Scientist: A phenylalanine on one strand of the target sits against a cluster of ring-shaped side chains from our nanobody. The target is an HTH domain-containing protein from Candidatus Thorarchaeota, possibly just one domain of it.

Target sequence: MELDEIKTKTERELRYRRGRSRNYPRFKKLLAKYKEVGEPMSLEDVEKYMGVTHHTLRGYAKDLNMKMIIFTDEEGNRWLAFKEYPK

Starting nanobody: QVQLQESGGGLVQPGGSLRLSCAASGLTISGAIMSWYRQAPGKERELVATTYPFPGSTQYADSVKGRFTISRDNAKNTVSLQMNSLKPEDTAVYYCNLFKYVGGVQQDYWGQGTQVTVSS

Backbone model:
């Protein structure tokens, strides 16, 4: 692996860690609110609020032993729900 | 105490139709993800259809698409599964499932099941 490739991979990892450090605690608070309210959340609104895509959100949910469910209403809006995996 | 009661199962010829119903009590289905699952002897329980808490928001297993229709009636607190063009492969016990959060606590309830038998 060339030195430039090593530097590039290191920079990507650092950006990922910084993003997660900021956003993972925010996601935990969002998830707690979701559980308290008990209503699906707009996928687009959550992505805007979190500043990440649903791919990153799915990773966060998986780390919390939660299944992320995405569904679409008849108007084409996308929604999020979360379900705890069985112990 | 939350209960789900399935009904409408029975014996039917191939090509026939049945309508399953699931009546919920003790908890409103409004805001809930409602699903039908089925389990044939010796097989794992499999998802058949899901209705999400918004109008027109449904999903189906590939094996039942175009033949089965899930519907919900929040006012009557019921979910139905219309099953048309039934095949022997549809023979199974059908279970209703309710999933939602109430006050931060996951609610995940199952009915007792209703038998559907498709036999020539």
């Amino acid at each position: 692996m060339e030195l430039d490739e090593i530097k590039t991979k290191t920079e990507r990892e650092l950006r990922y860690r910084r993003g997660r450090s900021r956003n993972y605690p925010r996601f935990k608070k969002l998830l707690a609110k979701y559980k308290e309210v008990g209503e699906p959340m707009s996928l687009e609104d959550v992505e805007k609020y979190m500043g990440v895509t649903h791919h990153t959100l799915r990773g966060y949910a998986k780390d919390l032993n939660m299944k992320m469910i995405i569904f679409t209403d008849e108007e084409g809006n996308r929604w999020l729900a979360f379900k705890e995996y069985p112990k | 105490q939350v209960q789900l009661q399935e009904s409408g199962g029975g014996l039917v010829q191939p090509g026939g139709s049945l309508r399953l119903s699931c009546a919920a009590s003790g908890l409103t289905i409004s805001g809930a993800i409602m699903s039908w699952y089925r389990q044939a002897p010796g097989k794992e329980r499999e998802l058949v259809a899901t209705t999400y808490p918004f109008p027109g928001s449904t999903q189906y297993a590939d094996s039942v698409k175009g033949r089965f229709t899930i519907s919900r009636d929040n006012a009557k607190n019921t979910v139905s599964l219309q099953m048309n063009s039934l095949k022997p492969e549809d023979t199974a016990v059908y279970y209703c499932n309710l999933f939602k959060y109430v006050g931060g606590v996951q609610q995940d309830y199952w009915g007792q099941g209703t038998q559907v038998t498709v036999s020539s």

Colleague: That is the target's Phe71, which meets the binder's Tyr52, Pro53 and Phe54 in CDR2, numbering sequentially along each chain. CDR3 touches a target helix at Tyr34 and Lys35 and a strand from Phe82 to Glu84. Every structure and outcome here is computed, and no affinity is measured.

Scientist: Take T28S with G31F, both in CDR1. Thr28 has no lasting contact, and Gly31 just grazes the target's Gly38.

Colleague: The pair is expected to help, and becomes the running best. Ser28 stays clear of the target, while Phe31 rests against its Glu39. The ring plausibly supplies surface that glycine lacks, though neither replacement is tested alone.

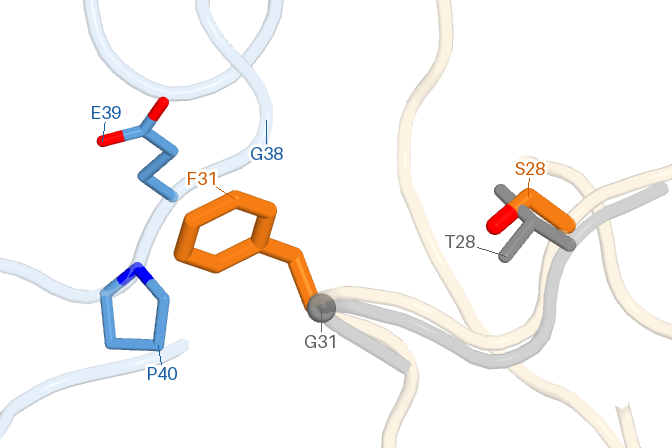
G31F and T28S near the target's Gly38, Glu39 and Pro40, with old side chains gray, new ones orange and target residues blue. These views use one predicted model apiece and draw its polar contacts as dashes; the text follows the consensus of the predictions, so the two can differ.

Scientist: What about F54K? Phe54 lies against the target's Pro40, Phe71 and Trp79.

Colleague: It is expected to help, so Lys54 joins the running best. It touches the same residues. Lysine's hydrocarbon stem can lie along rings while its charged tip stays in water, and the nearby acidic Asp73 of the target may suit it, though no salt bridge appears.

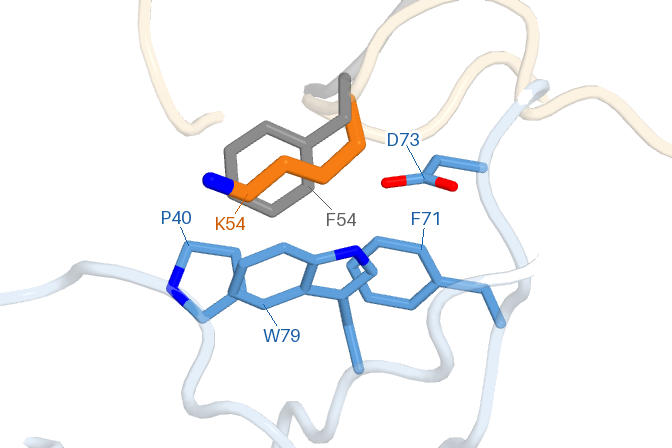
F54K beside the target's Pro40, Phe71, Asp73 and Trp79.

Scientist: In CDR3, Gly103 only brushes the target's Lys35 and Glu36. How does G103N fare?

Colleague: No real change is expected, and the running best stands. Asn103 is just as loosely engaged, so it seems to add little here. The salt bridge from the binder's Asp108 to the target's Lys83 disappears without apparent cost.

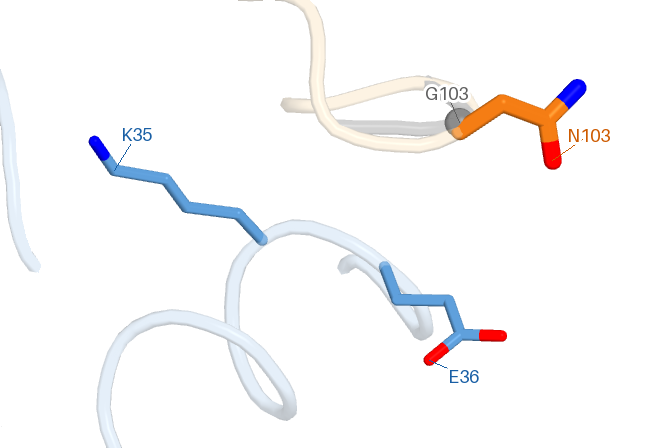
G103N beside the target's Lys35 and Glu36.

Scientist: Suppose we combine Q106R and D108K. Gln106 leans on the target's Glu84 and hydrogen-bonds to its backbone, and Asp108 pairs with Lys83.

Colleague: This is expected to hurt badly. The mutant cannot be placed on the target with confidence, so there are no new contacts to read. Lys108 could repel Lys83, and arginine may fit poorly where glutamine did, but both are guesses.

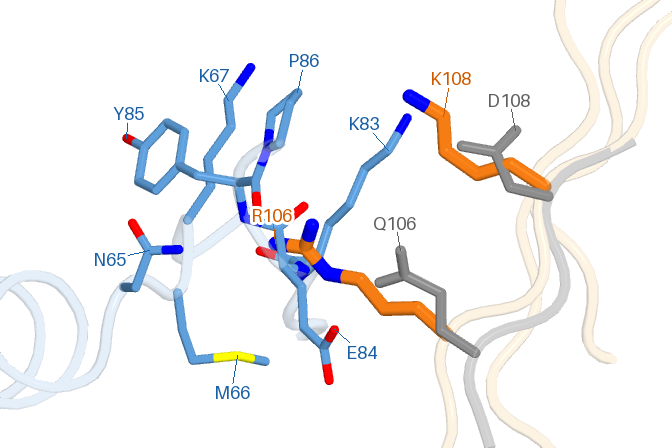
Q106R and D108K, laid onto the earlier design's pose, near the target's Lys83, Glu84 and Tyr85.

Scientist: And Y52W with Y101M? Tyr52 covers the target's Ile69 and Phe71, while Tyr101 in CDR3 lies along Tyr34 and Lys35.

Colleague: Together they are expected to hurt. Both keep their partners, and Met101 adds a backbone hydrogen bond to Gly38. The binder's Phe31 spreads onto Val37, Gly38 and Pro40, and the Asp108 bridge goes. Tryptophan may be too bulky, but the contacts don't explain the decline.

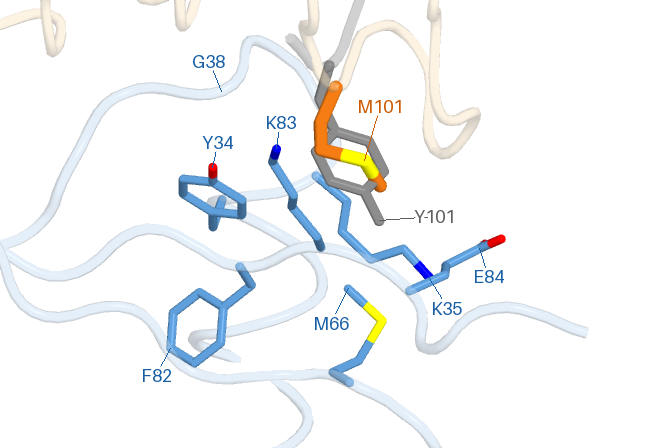
Y101M among the target's Tyr34, Lys35, Gly38 and Met66.

Scientist: Consider Y52V with F99Y. Tyr52 has those Ile69 and Phe71 contacts, and Phe99 in CDR3 sits against the target's Phe82 and Lys83.

Colleague: That combination is expected to hurt. Val52 reaches only Phe71, and Tyr99 gives up Phe82 while hydrogen-bonding to the Glu84 backbone. The binder's Tyr101 gains a bond to Glu84, but Ser57 and Gln106 lose their hydrogen bonds and Asp108 its bridge. Thinner hydrophobic coverage is a plausible cause, from either replacement.

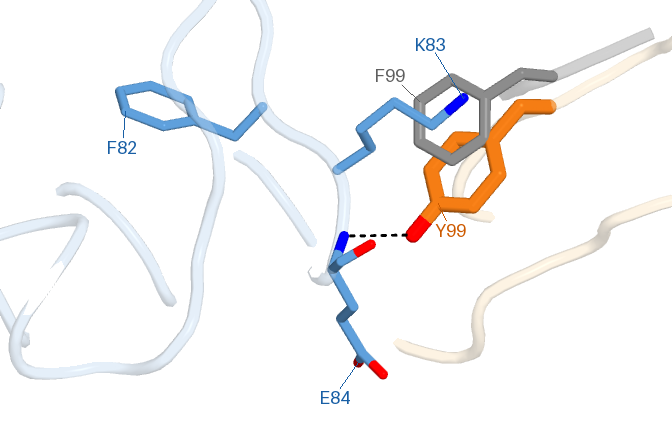
F99Y beside the target's Phe82, Lys83 and Glu84.

Scientist: What does Y101T do alone, given that Tyr101 touches the target's Tyr34 and Lys35?

Colleague: It is expected to make little difference, so tyrosine stays. Thr101 keeps Lys35, loses Tyr34 and forms a backbone hydrogen bond with Gly38, while the binder's Phe31 again spreads out. Those gains may offset the missing ring.

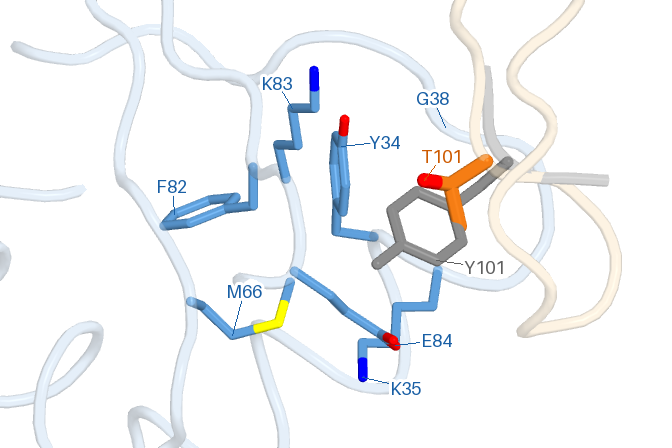
Y101T near the target's Tyr34, Lys35 and Gly38.

Scientist: Then S57Y with G104N. Ser57 in CDR2 hydrogen-bonds to the backbone of the target's Thr72, and Gly104 in CDR3 bonds backbone to backbone with Lys35.

Colleague: Expect this mutant to hurt a great deal. Tyr57 lies on Phe71 and Thr72 but lacks serine's bond, while Asn104 keeps its backbone bond and presses against Lys35. Elsewhere in the binder, Phe31 spreads, Pro55 no longer nestles against Glu74, and the Asp108 bridge goes. Either position may need a small residue.

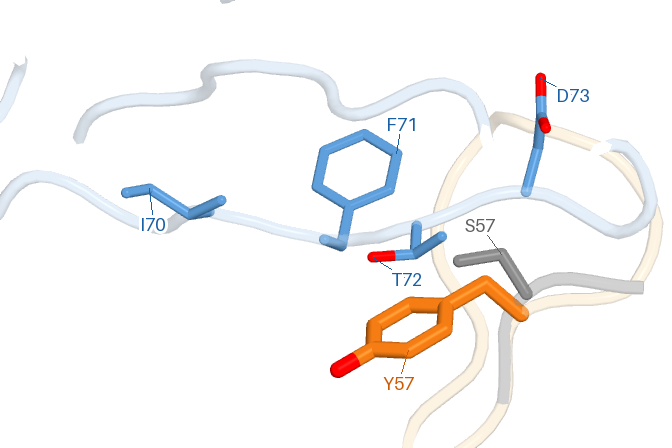
S57Y beside the target's Ile70, Phe71, Thr72 and Asp73.

Scientist: How about P55K and Y101I? Pro55 in CDR2 rests on the target's Glu74 and shares a backbone hydrogen bond with it, and Tyr101 meets Tyr34 and Lys35.

Colleague: They are expected to hurt severely. Yet Lys55 keeps proline's contacts and adds a salt bridge to Glu74, and Ile101 retains its partners and reaches Gly38. The visible loss is between the binder's Phe99 and the target's Phe82, which hardly explains so large a drop. An exposed salt bridge often gains little, since water competes for both charges.

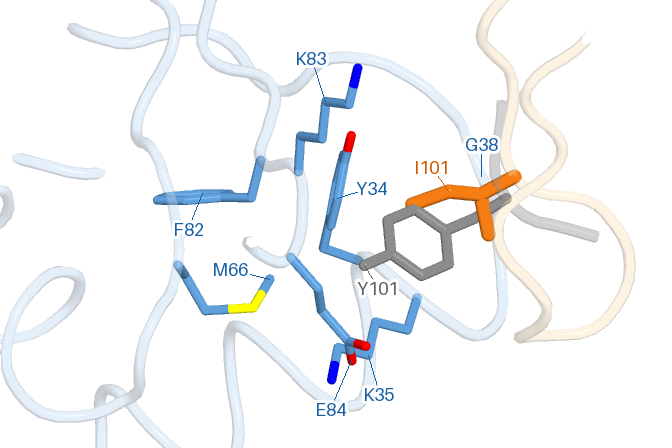
Y101I near the target's Tyr34, Lys35, Gly38 and Phe82.

Scientist: Lys54 touches the target's Pro40, Phe71 and Trp79. What happens with K54M?

Colleague: The expected effect is about neutral, and lysine remains. Met54 holds Phe71 and Trp79 but lets go of Pro40. Since an uncharged chain does about as well, lysine's advantage over phenylalanine probably owes more to its flexible shape than to its charge.

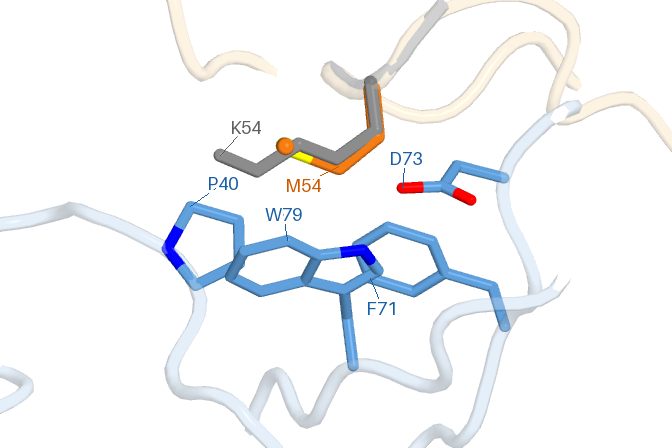
K54M beside the target's Pro40, Phe71, Asp73 and Trp79.

Scientist: Try F31L with Q106V. Phe31 rests on the target's Glu39, and Gln106 lies against Glu84, bonded to its backbone.

Colleague: These are expected to hurt heavily, and no reliable binding arrangement emerges. Valine's side chain cannot make glutamine's hydrogen bond, and leucine offers less surface than phenylalanine. Both mutants replacing Gln106 fare poorly, which suggests it matters, but each carries another replacement.

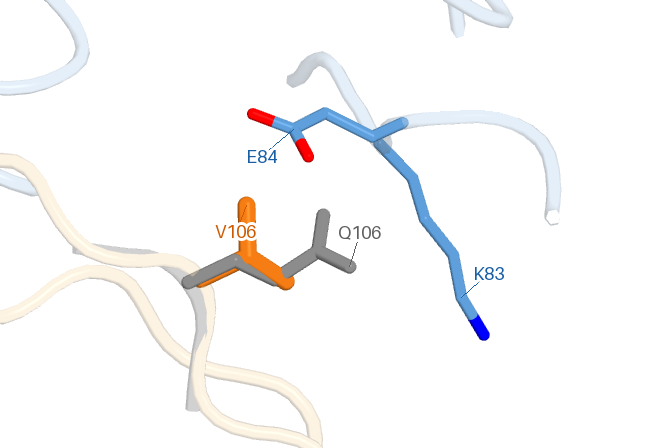
Q106V, laid onto the earlier design's pose, beside the target's Lys83 and Glu84.

Scientist: What of K54H with G104P? Lys54 spans the target's Pro40, Phe71 and Trp79, and Gly104 has its backbone bond to Lys35.

Colleague: The pair is expected to hurt sharply. His54 keeps the same partners, but Pro104 scarcely reaches Lys35. The binder's Gly103 now bonds to the Lys35 and Glu36 backbones, Ser57 meets Phe71, and the Asp108 bridge is lost. Proline has no backbone NH and restricts the loop, so I suspect it, without clearing histidine.

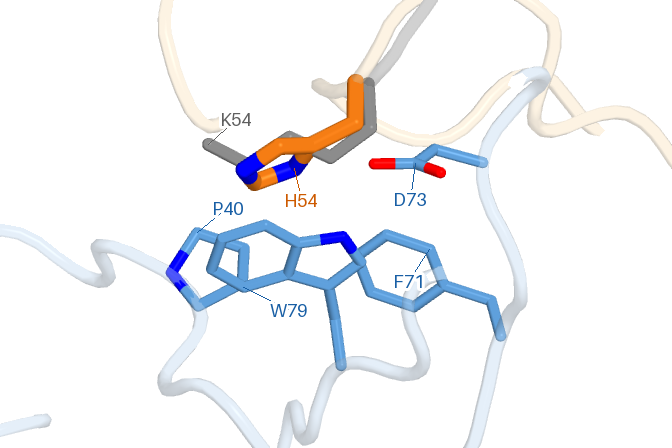
K54H beside the target's Pro40, Phe71, Asp73 and Trp79.

Scientist: Now Y52W with P55T. Tyr52 contacts the target's Ile69 and Phe71, and Pro55 holds Glu74 through contact and a backbone bond.

Colleague: It is expected to hurt greatly, and the modelled placement is too uncertain to give contacts. Tryptophan is common to this mutant and an earlier weaker one, so its bulk is suspect. A larger ring and the loss of proline together might reshape CDR2.

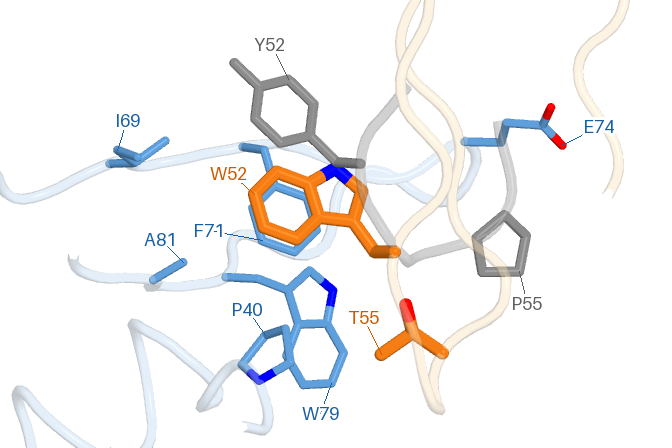
Y52W and P55T with the target's Ile69, Phe71, Glu74 and Trp79.

Scientist: And P55V by itself, at that same contact and backbone bond with the target's Glu74?

Colleague: It is expected neither to help nor to hurt appreciably, so proline stays. Val55 preserves both interactions, while the binder's Phe31 spreads and Asp108 loses its bridge. Proline's ring appears dispensable, at least when another compact, nonpolar residue takes its place.

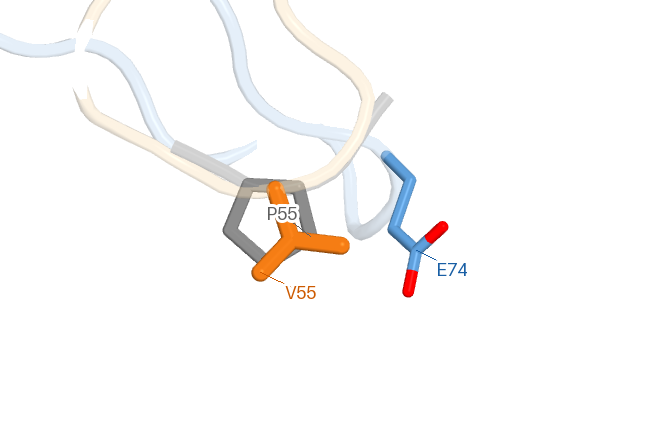
P55V beside the target's Glu74.

Scientist: What if P55D comes with S57Y? Pro55 engages the target's Glu74, and Ser57 bonds to the Thr72 backbone.

Colleague: That is expected to hurt a lot. Asp55 keeps proline's contacts but sets a negative charge beside Glu74, and Tyr57 touches Phe71 without bonding to Thr72. The binder's Lys54 also loses Pro40, Phe99 loses Phe82, and Gln106 loses its bond to Glu84. Charge repulsion may contribute, as may giving up serine, which both S57Y mutants do.

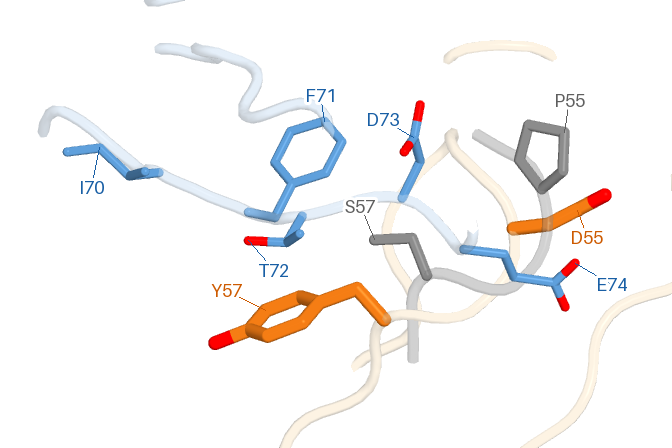
P55D and S57Y near the target's Phe71, Thr72, Asp73 and Glu74.

Scientist: Take V102L with G103N in CDR3. Val102 has no consistent contact, and Gly103 skims the target's Lys35 and Glu36.

Colleague: This mutant is expected to help, and becomes the running best. Leu102 reaches Val37, and Asn103 forms a backbone hydrogen bond with Glu36. The binder's Phe31 spreads onto Val37, Gly38 and Pro40, and the Asp108 bridge goes. Since G103N alone changes little, the gain likely depends on leucine's longer hydrophobic reach, by itself or in concert with asparagine.

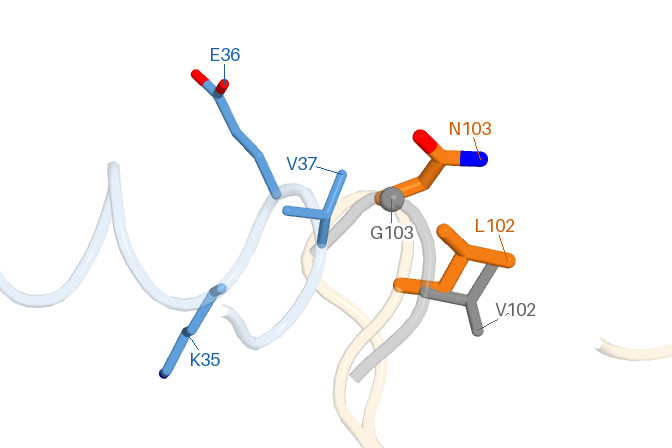
V102L and G103N beside the target's Lys35, Glu36 and Val37.

Scientist: Which design comes out best overall?

Colleague: That one, carrying T28S, G31F, F54K, V102L and G103N. It is predicted to be far better than the start, with a confidently modelled interface.

Final nanobody: QVQLQESGGGLVQPGGSLRLSCAASGLSISFAIMSWYRQAPGKERELVATTYPKPGSTQYADSVKGRFTISRDNAKNTVSLQMNSLKPEDTAVYYCNLFKYLNGVQQDYWGQGTQVTVSS

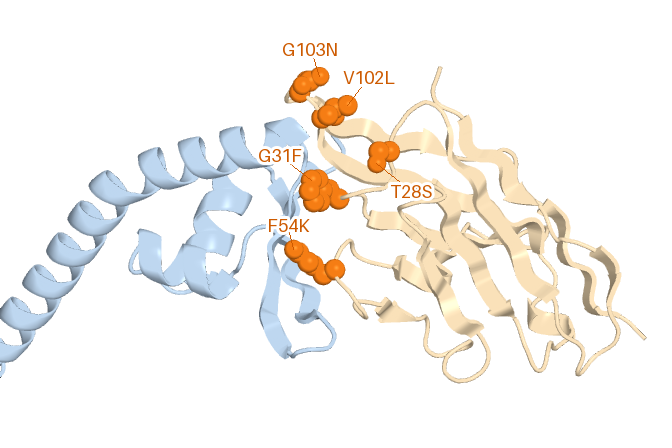
The whole final complex, with the target pale blue, the binder pale orange and side chains that differ from the start as orange spheres.

Scientist: So what does this target want from a binder?

Colleague: Around the target's Phe71, the predictions favor keeping the binder's Tyr52 and Pro53, with a flexible chain such as lysine or methionine at 54. They favor proline or valine at 55 against Glu74, and a small hydrogen-bonding serine at 57 for the Thr72 backbone.

At the target's helix end and adjoining loop, they favor hydrophobic surface from the binder's Phe31 and Leu102, with backbone bonds from Asn103 and Gly104. Tyr101 reaches the target's Tyr34, Lys35, Gly38, Met66 and Glu84 in the final design, though threonine is tolerated in an earlier one. The binder's Phe99 and Gln106 hold the strand from Phe82 to Glu84, while the Asp108 salt bridge looks optional.

The predictions disfavor resizing Tyr52, charge at 55, a large ring at 57, replacing Gly104 or Gln106, and lysine at 108 facing the target's Lys83. Those warnings all come from paired replacements, so each is tentative.